# Nanobody variants against pyridoxamine 5'-phosphate oxidase

The target is pyridoxamine 5'-phosphate oxidase from a Deltaproteobacteria bacterium.

Target sequence: MDLEQYFKDANGFGVLSTADETGKVNAAIYSKPHMIDGYACFIMNKKLSKQNLDKNPYAHFLFMEKGEGYKGLRISLEKVKEVQDEELIASLSRRKEASMMKKENSSQYLVSFKIIKVVELIGNKEVKI

Starting nanobody, numbered sequentially along the chain: QVQLVESGGGLVQAGGSLRLSCAVSGRLSSNVPMGWFRQAPGKEREFVATISHVFGDTLYADSVKGRFTISRDTAKNMVFLQMNSLKIEDTALYYCAVARALYYGRPPTVDNVIYWGQGTQVTVSS

Co-folded model of the target and the binder:
């Protein structure tokens, strides 16, 4: 499966789960990742998900496709880098992401994740990428 | 149409150095990684090094790690391979390549390459 093409074509909603250094879990709504240089990348402000990732690099992205049948992916992630490159972030921003960040008036980070494992939304069947 | 032209190959003694260059002509998507593969006589084409487009991350085959350095001049649309401490087993035809965007930490395979150069010969003598 080509994840860049998949997220280009797929419509749905996503949840990014993170945890602090003691394993206390948080889950938040995030748009589809930007696939850049083989990373899954998310634009984040300085809220709990980002704060968790400063102390614990592991995350999980659940993506459910719009429509019937519970189709989608679950993706295990490890944070590798983050940047505050305003030009890059602006060039990538979707309307919803820009609106959320403008409303909160906070610094933006492009957080880049190594993809550890991809499975189908329902069950544990690994998706080969 | 895209063409890749390698240069800088030649004959060099073991322990020596060479610098390969690859120039890209034509229109290339600005977001594709570039790299080097090689083919020794009687062997299959194998991965050597890649450099990613946006962040400039590099990946090397274990056999060349620490001896070879890939770099890119994005303004000139060029990629380079600095080869130091050359060994006889580095003798091969070296190909510049443009690959599909791949996942971080995974070496590309021959099947992931969308454009190949004609190759430049590197011969390492004792």
């Amino acid at each position: 499966m080509d994840l860049e093409q998949y997220f280009k074509d797929a419509n749905g909603f996503g949840v990014l789960s993170t945890a602090d250094e003691t394993g206390k879990v948080n889950a938040a709504i995030y748009s589809k990742p930007h696939m850049i240089d083989g990373y899954a990348c998310f634009i984040m402000n300085k809220k709990l998900s980002k704060q968790n990732l400063d102390k614990n690099p592991y995350a999980h992205f659940l993506f459910m496709e719009k429509g019937e049948g519970y189709k989608g992916l679950r993706i295990s992630l490890e944070k590798v880098k983050e940047v505050q490159d305003e030009e890059l972030i602006a060039s990538l921003s979707r309307r919803k992401e820009a609106s959320m960040m403008k409303k909160e008036n906070s610094s933006q980070y492009l957080v880049s994740f190594k993809i550890i494992k991809v499975v189908e939304l329902i069950g544990n069947k690994e998706v080969k990428i | 149409q895209v063409q890749l032209v390698e240069s800088g190959g030649g004959l060099v003694q073991a322990g020596g150095s060479l610098r390969l260059s690859c120039a890209v002509s034509g229109r290339l998507s600005s977001n594709v990684p570039m790299g080097w593969f090689r083919q020794a006589p009687g062997k299959e084409r194998e991965f050597v090094a890649t450099i990613s487009h946006v962040f400039g991350d590099t990946l090397y085959a274990d056999s060349v790690k620490g001896r070879f350095t890939i770099s890119r001049d994005t303004a000139k649309n060029m990629v380079f391979l600095q080869m130091n401490s050359l060994k006889i087993e580095d003798t091969a035809l070296y190909y510049c390549a443009v690959a599909r965007a791949l996942y971080y930490g995974r070496p590309p395979t021959v099947d992931n390459v969308i454009y190949w150069g004609q190759g430049t010969q590197v011969t390492v003598s004792s």

All structures and binding effects here are model predictions, and experiments might show something different.

## Threonine in place of Gly56, tryptophan in place of Tyr103, histidine in place of Arg106

This variant is predicted to bind far worse than the starting nanobody, which serves as the first template and is retained. In that template, Gly56 of CDR2 grazes target Asp37. In CDR3, Tyr103 lies against target Leu3, Ile115 and Ile129 and hydrogen-bonds to the Leu3 backbone, while Arg106 rests on Ile129. The variant cannot be placed reliably on the target, so the responsible mutation is unknown.

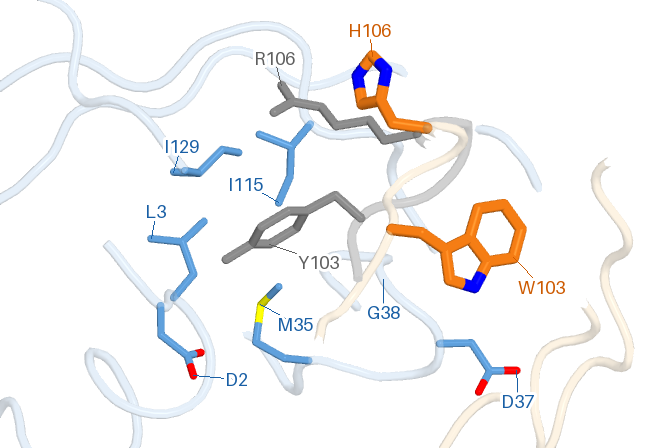
Tryptophan in place of Tyr103 and histidine in place of Arg106, overlaid on the earlier pose near target Leu3, Ile115 and Ile129, with old side chains gray, new ones orange and target residues blue. The close-ups each come from a single predicted structure, whose polar contacts are dashed; the discussion ignores those that don't recur across predictions.

## Lysine in place of Phe55, methionine in place of Tyr104

Together these mutations are predicted to weaken binding greatly, and both are discarded. Phe55 of CDR2 normally sits among target Ile36, Asp37, Tyr39, Lys81 and Leu88. Tyr104 of CDR3 contacts target Tyr39, Val80 and Lys114 and pairs its backbone with that of Gly38. No dependable pose emerges for the variant. Losing both aromatic rings and bringing a positive charge near target Lys81 are plausible causes.

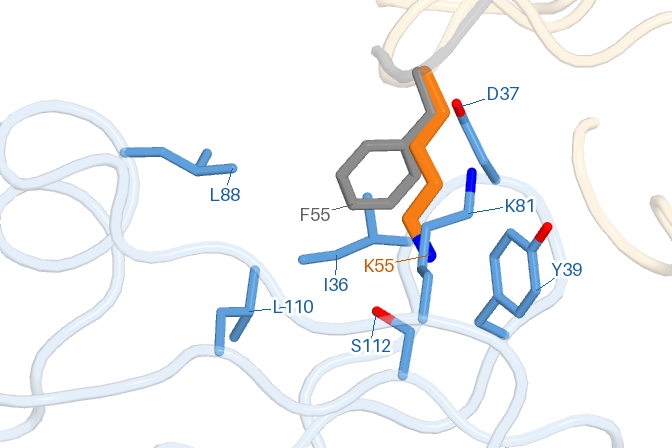
Lysine in place of Phe55, overlaid on the earlier pose near target Ile36, Tyr39 and Lys81.

## Glutamate in place of Asp57

This CDR2 mutation is predicted to be harmless but brings no gain, so the template is unchanged. Like aspartate, glutamate forms a salt bridge with target Lys81 and both touches and hydrogen-bonds to Tyr39. A few packing contacts change elsewhere, but the site appears to accept either length of acidic side chain.

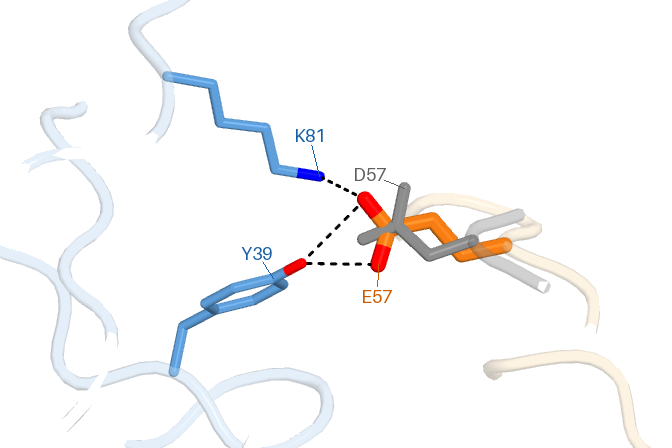
Glutamate in place of Asp57, with target Tyr39 and Lys81.

## Threonine in place of Ser52, tyrosine in place of His53, threonine in place of Leu102

The triple variant is a better predicted binder and becomes the template. In CDR2, Thr52 retains a hydroxyl group and keeps serine's hydrogen bond to target Asp37. Tyr53 bonds to Asp37 through its backbone, as histidine does. In CDR3, Thr102 only brushes the target, giving up leucine's backbone bond with Gly38, which binder Tyr103 now touches. These contacts do not explain the gain, and no single mutation can be credited.

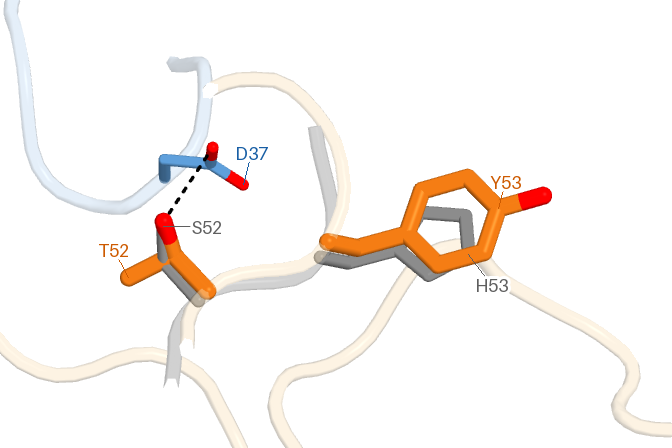
Threonine in place of Ser52 and tyrosine in place of His53, with target Asp37.

## Isoleucine in place of Tyr104

The result is a much poorer predicted binder, and tyrosine stays. Isoleucine in this CDR3 position still touches target Tyr39, but the contact with Lys114 and the backbone bond with Gly38 disappear. Binder Tyr103 also loses its packing against target Leu3. A shorter, beta-branched side chain probably holds the loop against the target less well than the flat ring.

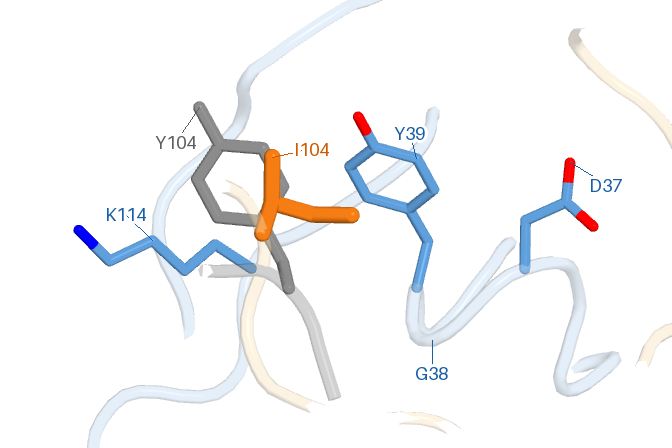
Isoleucine in place of Tyr104, with target Gly38, Tyr39 and Lys114.

## Methionine in place of Val54, tryptophan in place of Arg106

Predicted binding is far worse with this pair, which is dropped. In the template, Val54 of CDR2 fits against target Ile36, Asp37 and Leu88, and Arg106 of CDR3 lies on target Ile129 and hydrogen-bonds to its backbone. The variant's pose is too uncertain to read. Methionine may be too long for the valine site, or tryptophan may be unable to substitute for arginine's flexible, bond-donating side chain.

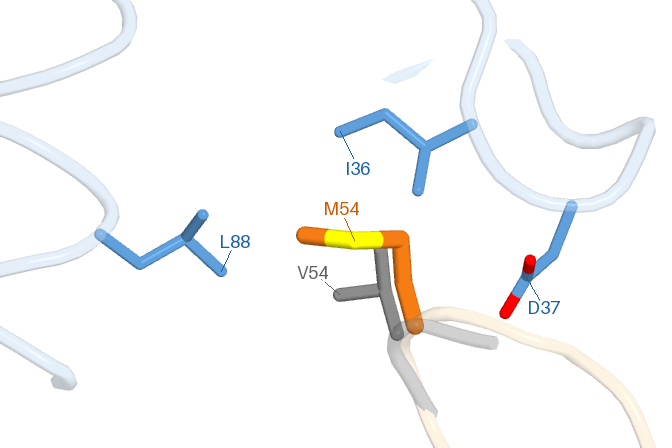
Methionine in place of Val54, with target Ile36, Asp37 and Leu88.

## Glycine in place of Val54, aspartate in place of Tyr103

These mutations are predicted to be very harmful, and neither is kept. Gly54 preserves the backbone bond to target Asp37 but has no side chain to pack with. Asp103 abandons tyrosine's contacts with target Leu3, Met35, Gly38, Ile115 and Ile129 and only skims Tyr39 and Lys114. The pose shifts, breaking hydrogen bonds from binder Asp57 to target Tyr39 and from binder Tyr104 to target Gly38. Lost hydrophobic packing at either position could be the cause.

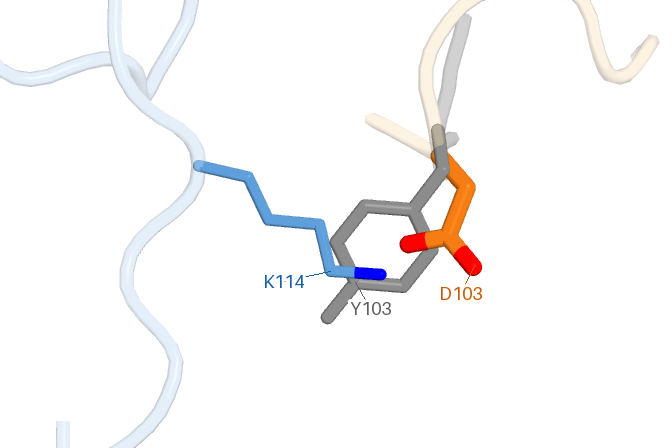
Aspartate in place of Tyr103 near target Lys114, with the old binder overlaid on the new pose.

## Valine in place of Pro108

With this CDR3 mutation the nanobody is predicted to bind better, and the variant becomes the template. Neither residue contacts the target consistently. Elsewhere, binder Phe55 gains target Cys41 and binder Tyr104 regains target Val80, while binder Tyr103 leaves target Gly38. The effect is presumably indirect, perhaps because removing proline's backbone constraint lets the loop settle differently.

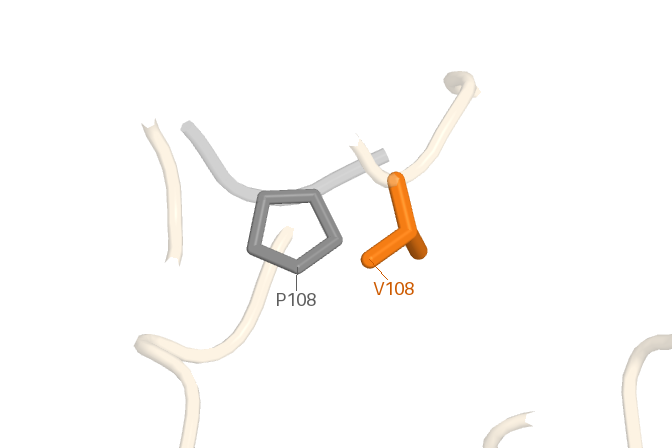
Valine in place of Pro108, with no target residue near enough to draw.

## Histidine in place of Phe55, tyrosine in place of Gly56, glutamine in place of Tyr103

The combination is predicted to weaken binding sharply, so the template stands. His55 adds hydrogen bonds to target Asp37, Lys81 and Ser112 but loses phenylalanine's contacts with Cys41 and Leu110. Neither Tyr56 nor Gln103 engages the target steadily, so the hydrophobic packing at position 103 is gone. Binder Thr52 and Tyr104 also lose their bonds to target Asp37 and Gly38, respectively. The new polar contacts apparently cannot offset the combined losses.

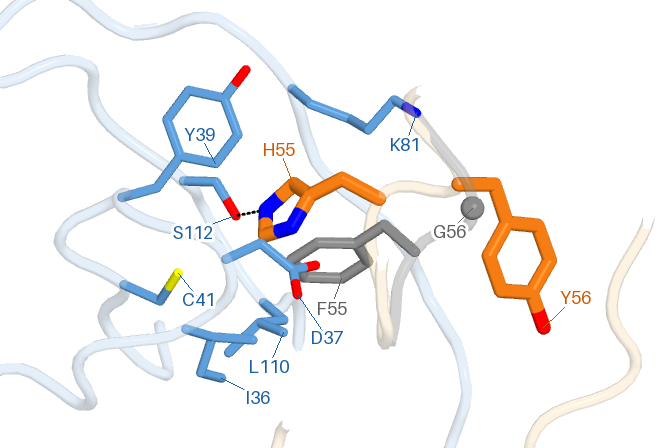
Histidine in place of Phe55 and tyrosine in place of Gly56, with target Ile36, Asp37, Tyr39, Lys81 and Ser112.

## Asparagine in place of Ser30

Predicted binding is essentially unchanged, and the template keeps serine. Neither side chain at this CDR1 position makes a lasting contact with the target, which fits the neutral result.

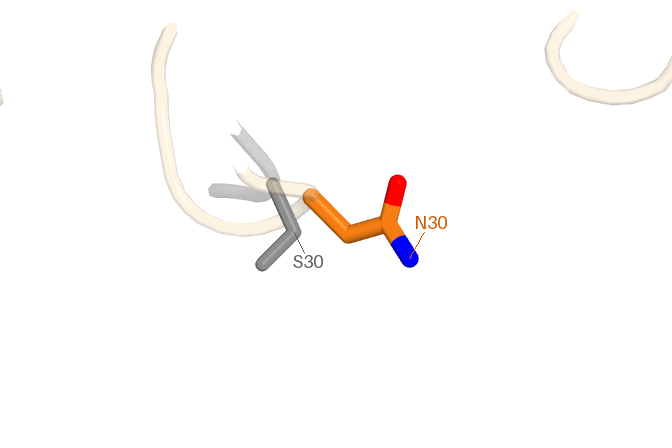
Asparagine in place of Ser30, with no target residue near enough to draw.

## Asparagine in place of Ser30, threonine in place of Pro33

This CDR1 pair is predicted to strengthen binding and is carried forward as the template. The pose shifts and CDR1 joins the interface. Asn30 now lies against target Ile36 and pairs its backbone with that of Asp37, binder Ser29 hydrogen-bonds to target Glu4, and binder Asn31 contacts target Glu4 and Met35. In exchange, binder Phe55 leaves target Cys41 and Leu110, and binder Tyr103 loses its bond to target Leu3.

Like the proline it replaces, Thr33 has no persistent target contact. Because Asn30 alone is neutral, the gain appears to require Thr33, which may free the loop to approach the target. Whether it also requires Asn30 is untested.

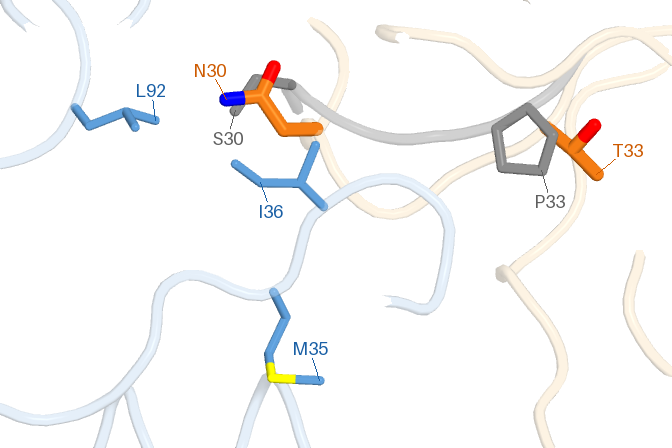
Asparagine in place of Ser30 and threonine in place of Pro33 near target Met35 and Ile36, with the old binder overlaid on the new pose.

## Phenylalanine in place of Asn31

This variant is predicted to bind much worse and is set aside. The asparagine in CDR1 hydrogen-bonds to the backbone of target Asp37 and Gly38. Phenylalanine keeps the packing on target Glu4 and Met35 and extends it to Ile36 and Gly38, but its ring cannot supply those bonds. Binder Tyr103 also moves from target Met35 and Gly38 toward Leu3. The polar bonds seem to matter more here than added hydrophobic surface.

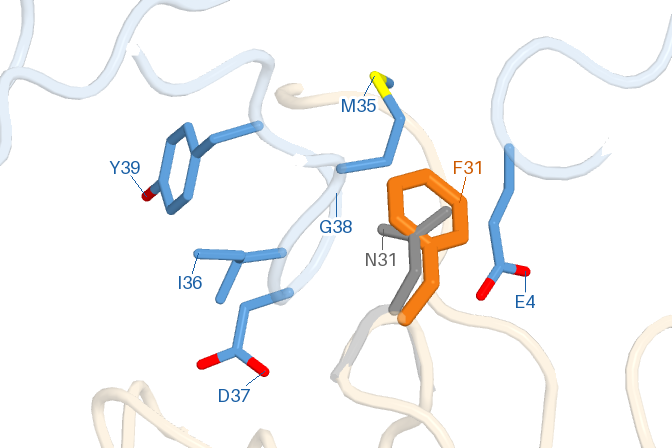
Phenylalanine in place of Asn31, with target Glu4, Met35, Ile36, Asp37 and Gly38.

## Glutamate in place of Asp57, glutamine in place of Asn112

The pair is predicted to be neutral, and neither mutation is adopted. Glu57 keeps the salt bridge with target Lys81 and adds packing and a hydrogen bond with Tyr39. Position 112 in CDR3 stays out of the interface. Binder Arg100 gains a salt bridge with target Asp2, while binder Tyr104 loses target Ile115, Ile116 and Ile129, so gains and losses may cancel.

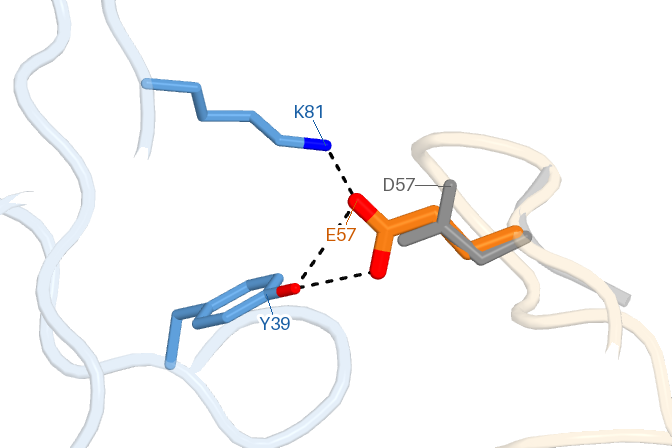
Glutamate in place of Asp57, with target Tyr39 and Lys81.

## Leucine in place of Ile114

The variant is predicted to bind about as well as the template, which remains in place. This CDR3 mutation exchanges similar hydrophobic side chains, neither of which holds a contact with the target.

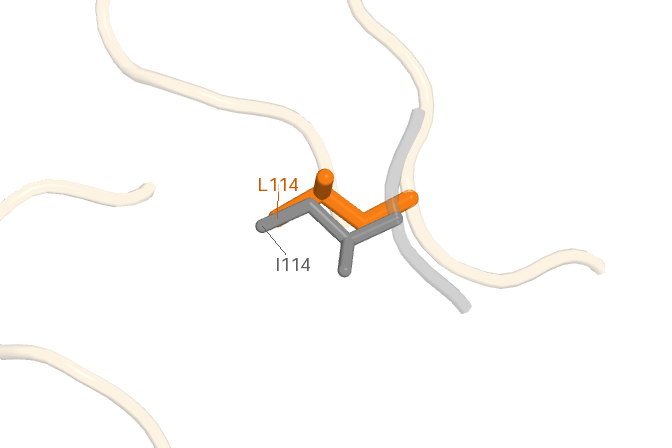
Leucine in place of Ile114, with no target residue near enough to draw.

## Arginine in place of Tyr103

This mutation gives a poorer predicted binder and is not retained. Arginine keeps contact with target Ile129 and hydrogen-bonds to the Ile116 backbone, but loses tyrosine's packing on Met35, Gly38 and Ile115. Neighboring binder Tyr104 trades target Ile115, Ile116 and Ile129 for Tyr39 and Lys114. A flexible, charged side chain probably covers this largely nonpolar patch less well than tyrosine.

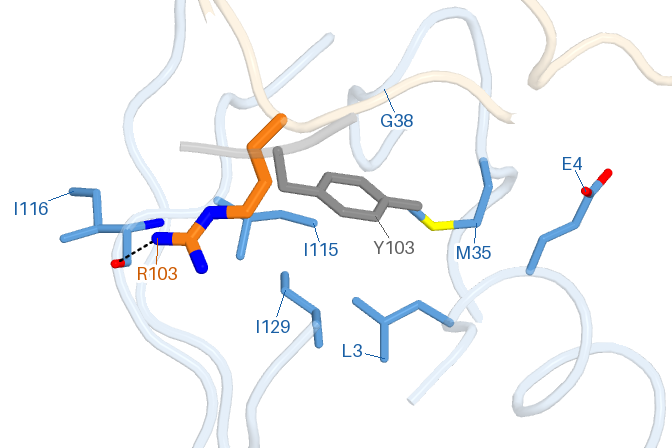
Arginine in place of Tyr103, with target Met35, Gly38, Ile115, Ile116 and Ile129.

## The resulting design and the target's preferences

The best design carries Asn30, Thr33, Thr52, Tyr53, Thr102 and Val108. It is predicted to bind far better than the starting nanobody, and its interface is modelled with confidence.

Final sequence: QVQLVESGGGLVQAGGSLRLSCAVSGRLSNNVTMGWFRQAPGKEREFVATITYVFGDTLYADSVKGRFTISRDTAKNMVFLQMNSLKIEDTALYYCAVARATYYGRPVTVDNVIYWGQGTQVTVSS

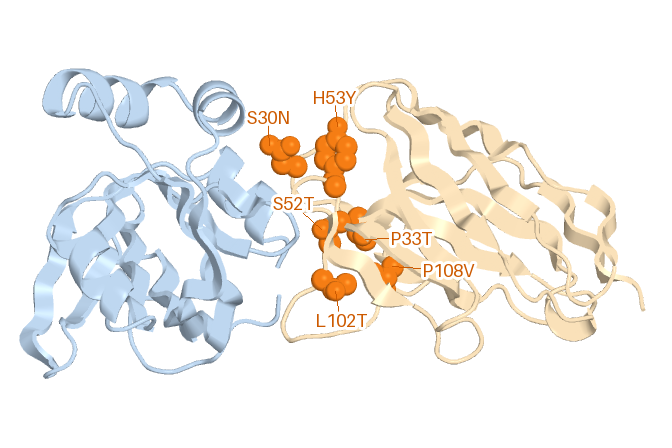
The final complex, with the target pale blue, the binder pale orange and side chains that differ from the start shown as orange spheres.

The predictions favor a binder that surrounds the target's Asp37–Gly38 loop with hydrogen bonds. These come from the backbone at binder positions 30 and 53–55, a small hydroxyl side chain at 52 and an amide at 31. Hydrophobic packing flanks them, with Val54 and Phe55 around target Ile36, and Tyr103 and Tyr104 on target Ile115 and Ile129. Either acidic residue at binder position 57 pairs with target Lys81, while binder Ser29 and Arg106 add bonds to target Glu4 and Ile129, respectively. Away from direct contact, the predictions favor valine over proline at binder position 108 and, alongside Asn30, threonine over proline at 33.

The clearest mutations to avoid in the binder are phenylalanine at 31, isoleucine at 104 and arginine at 103, each predicted to be harmful on its own. Other replacements for Tyr103, and those for Val54, Phe55, Gly56 and Arg106, are disfavored only in combinations, so their individual costs remain uncertain.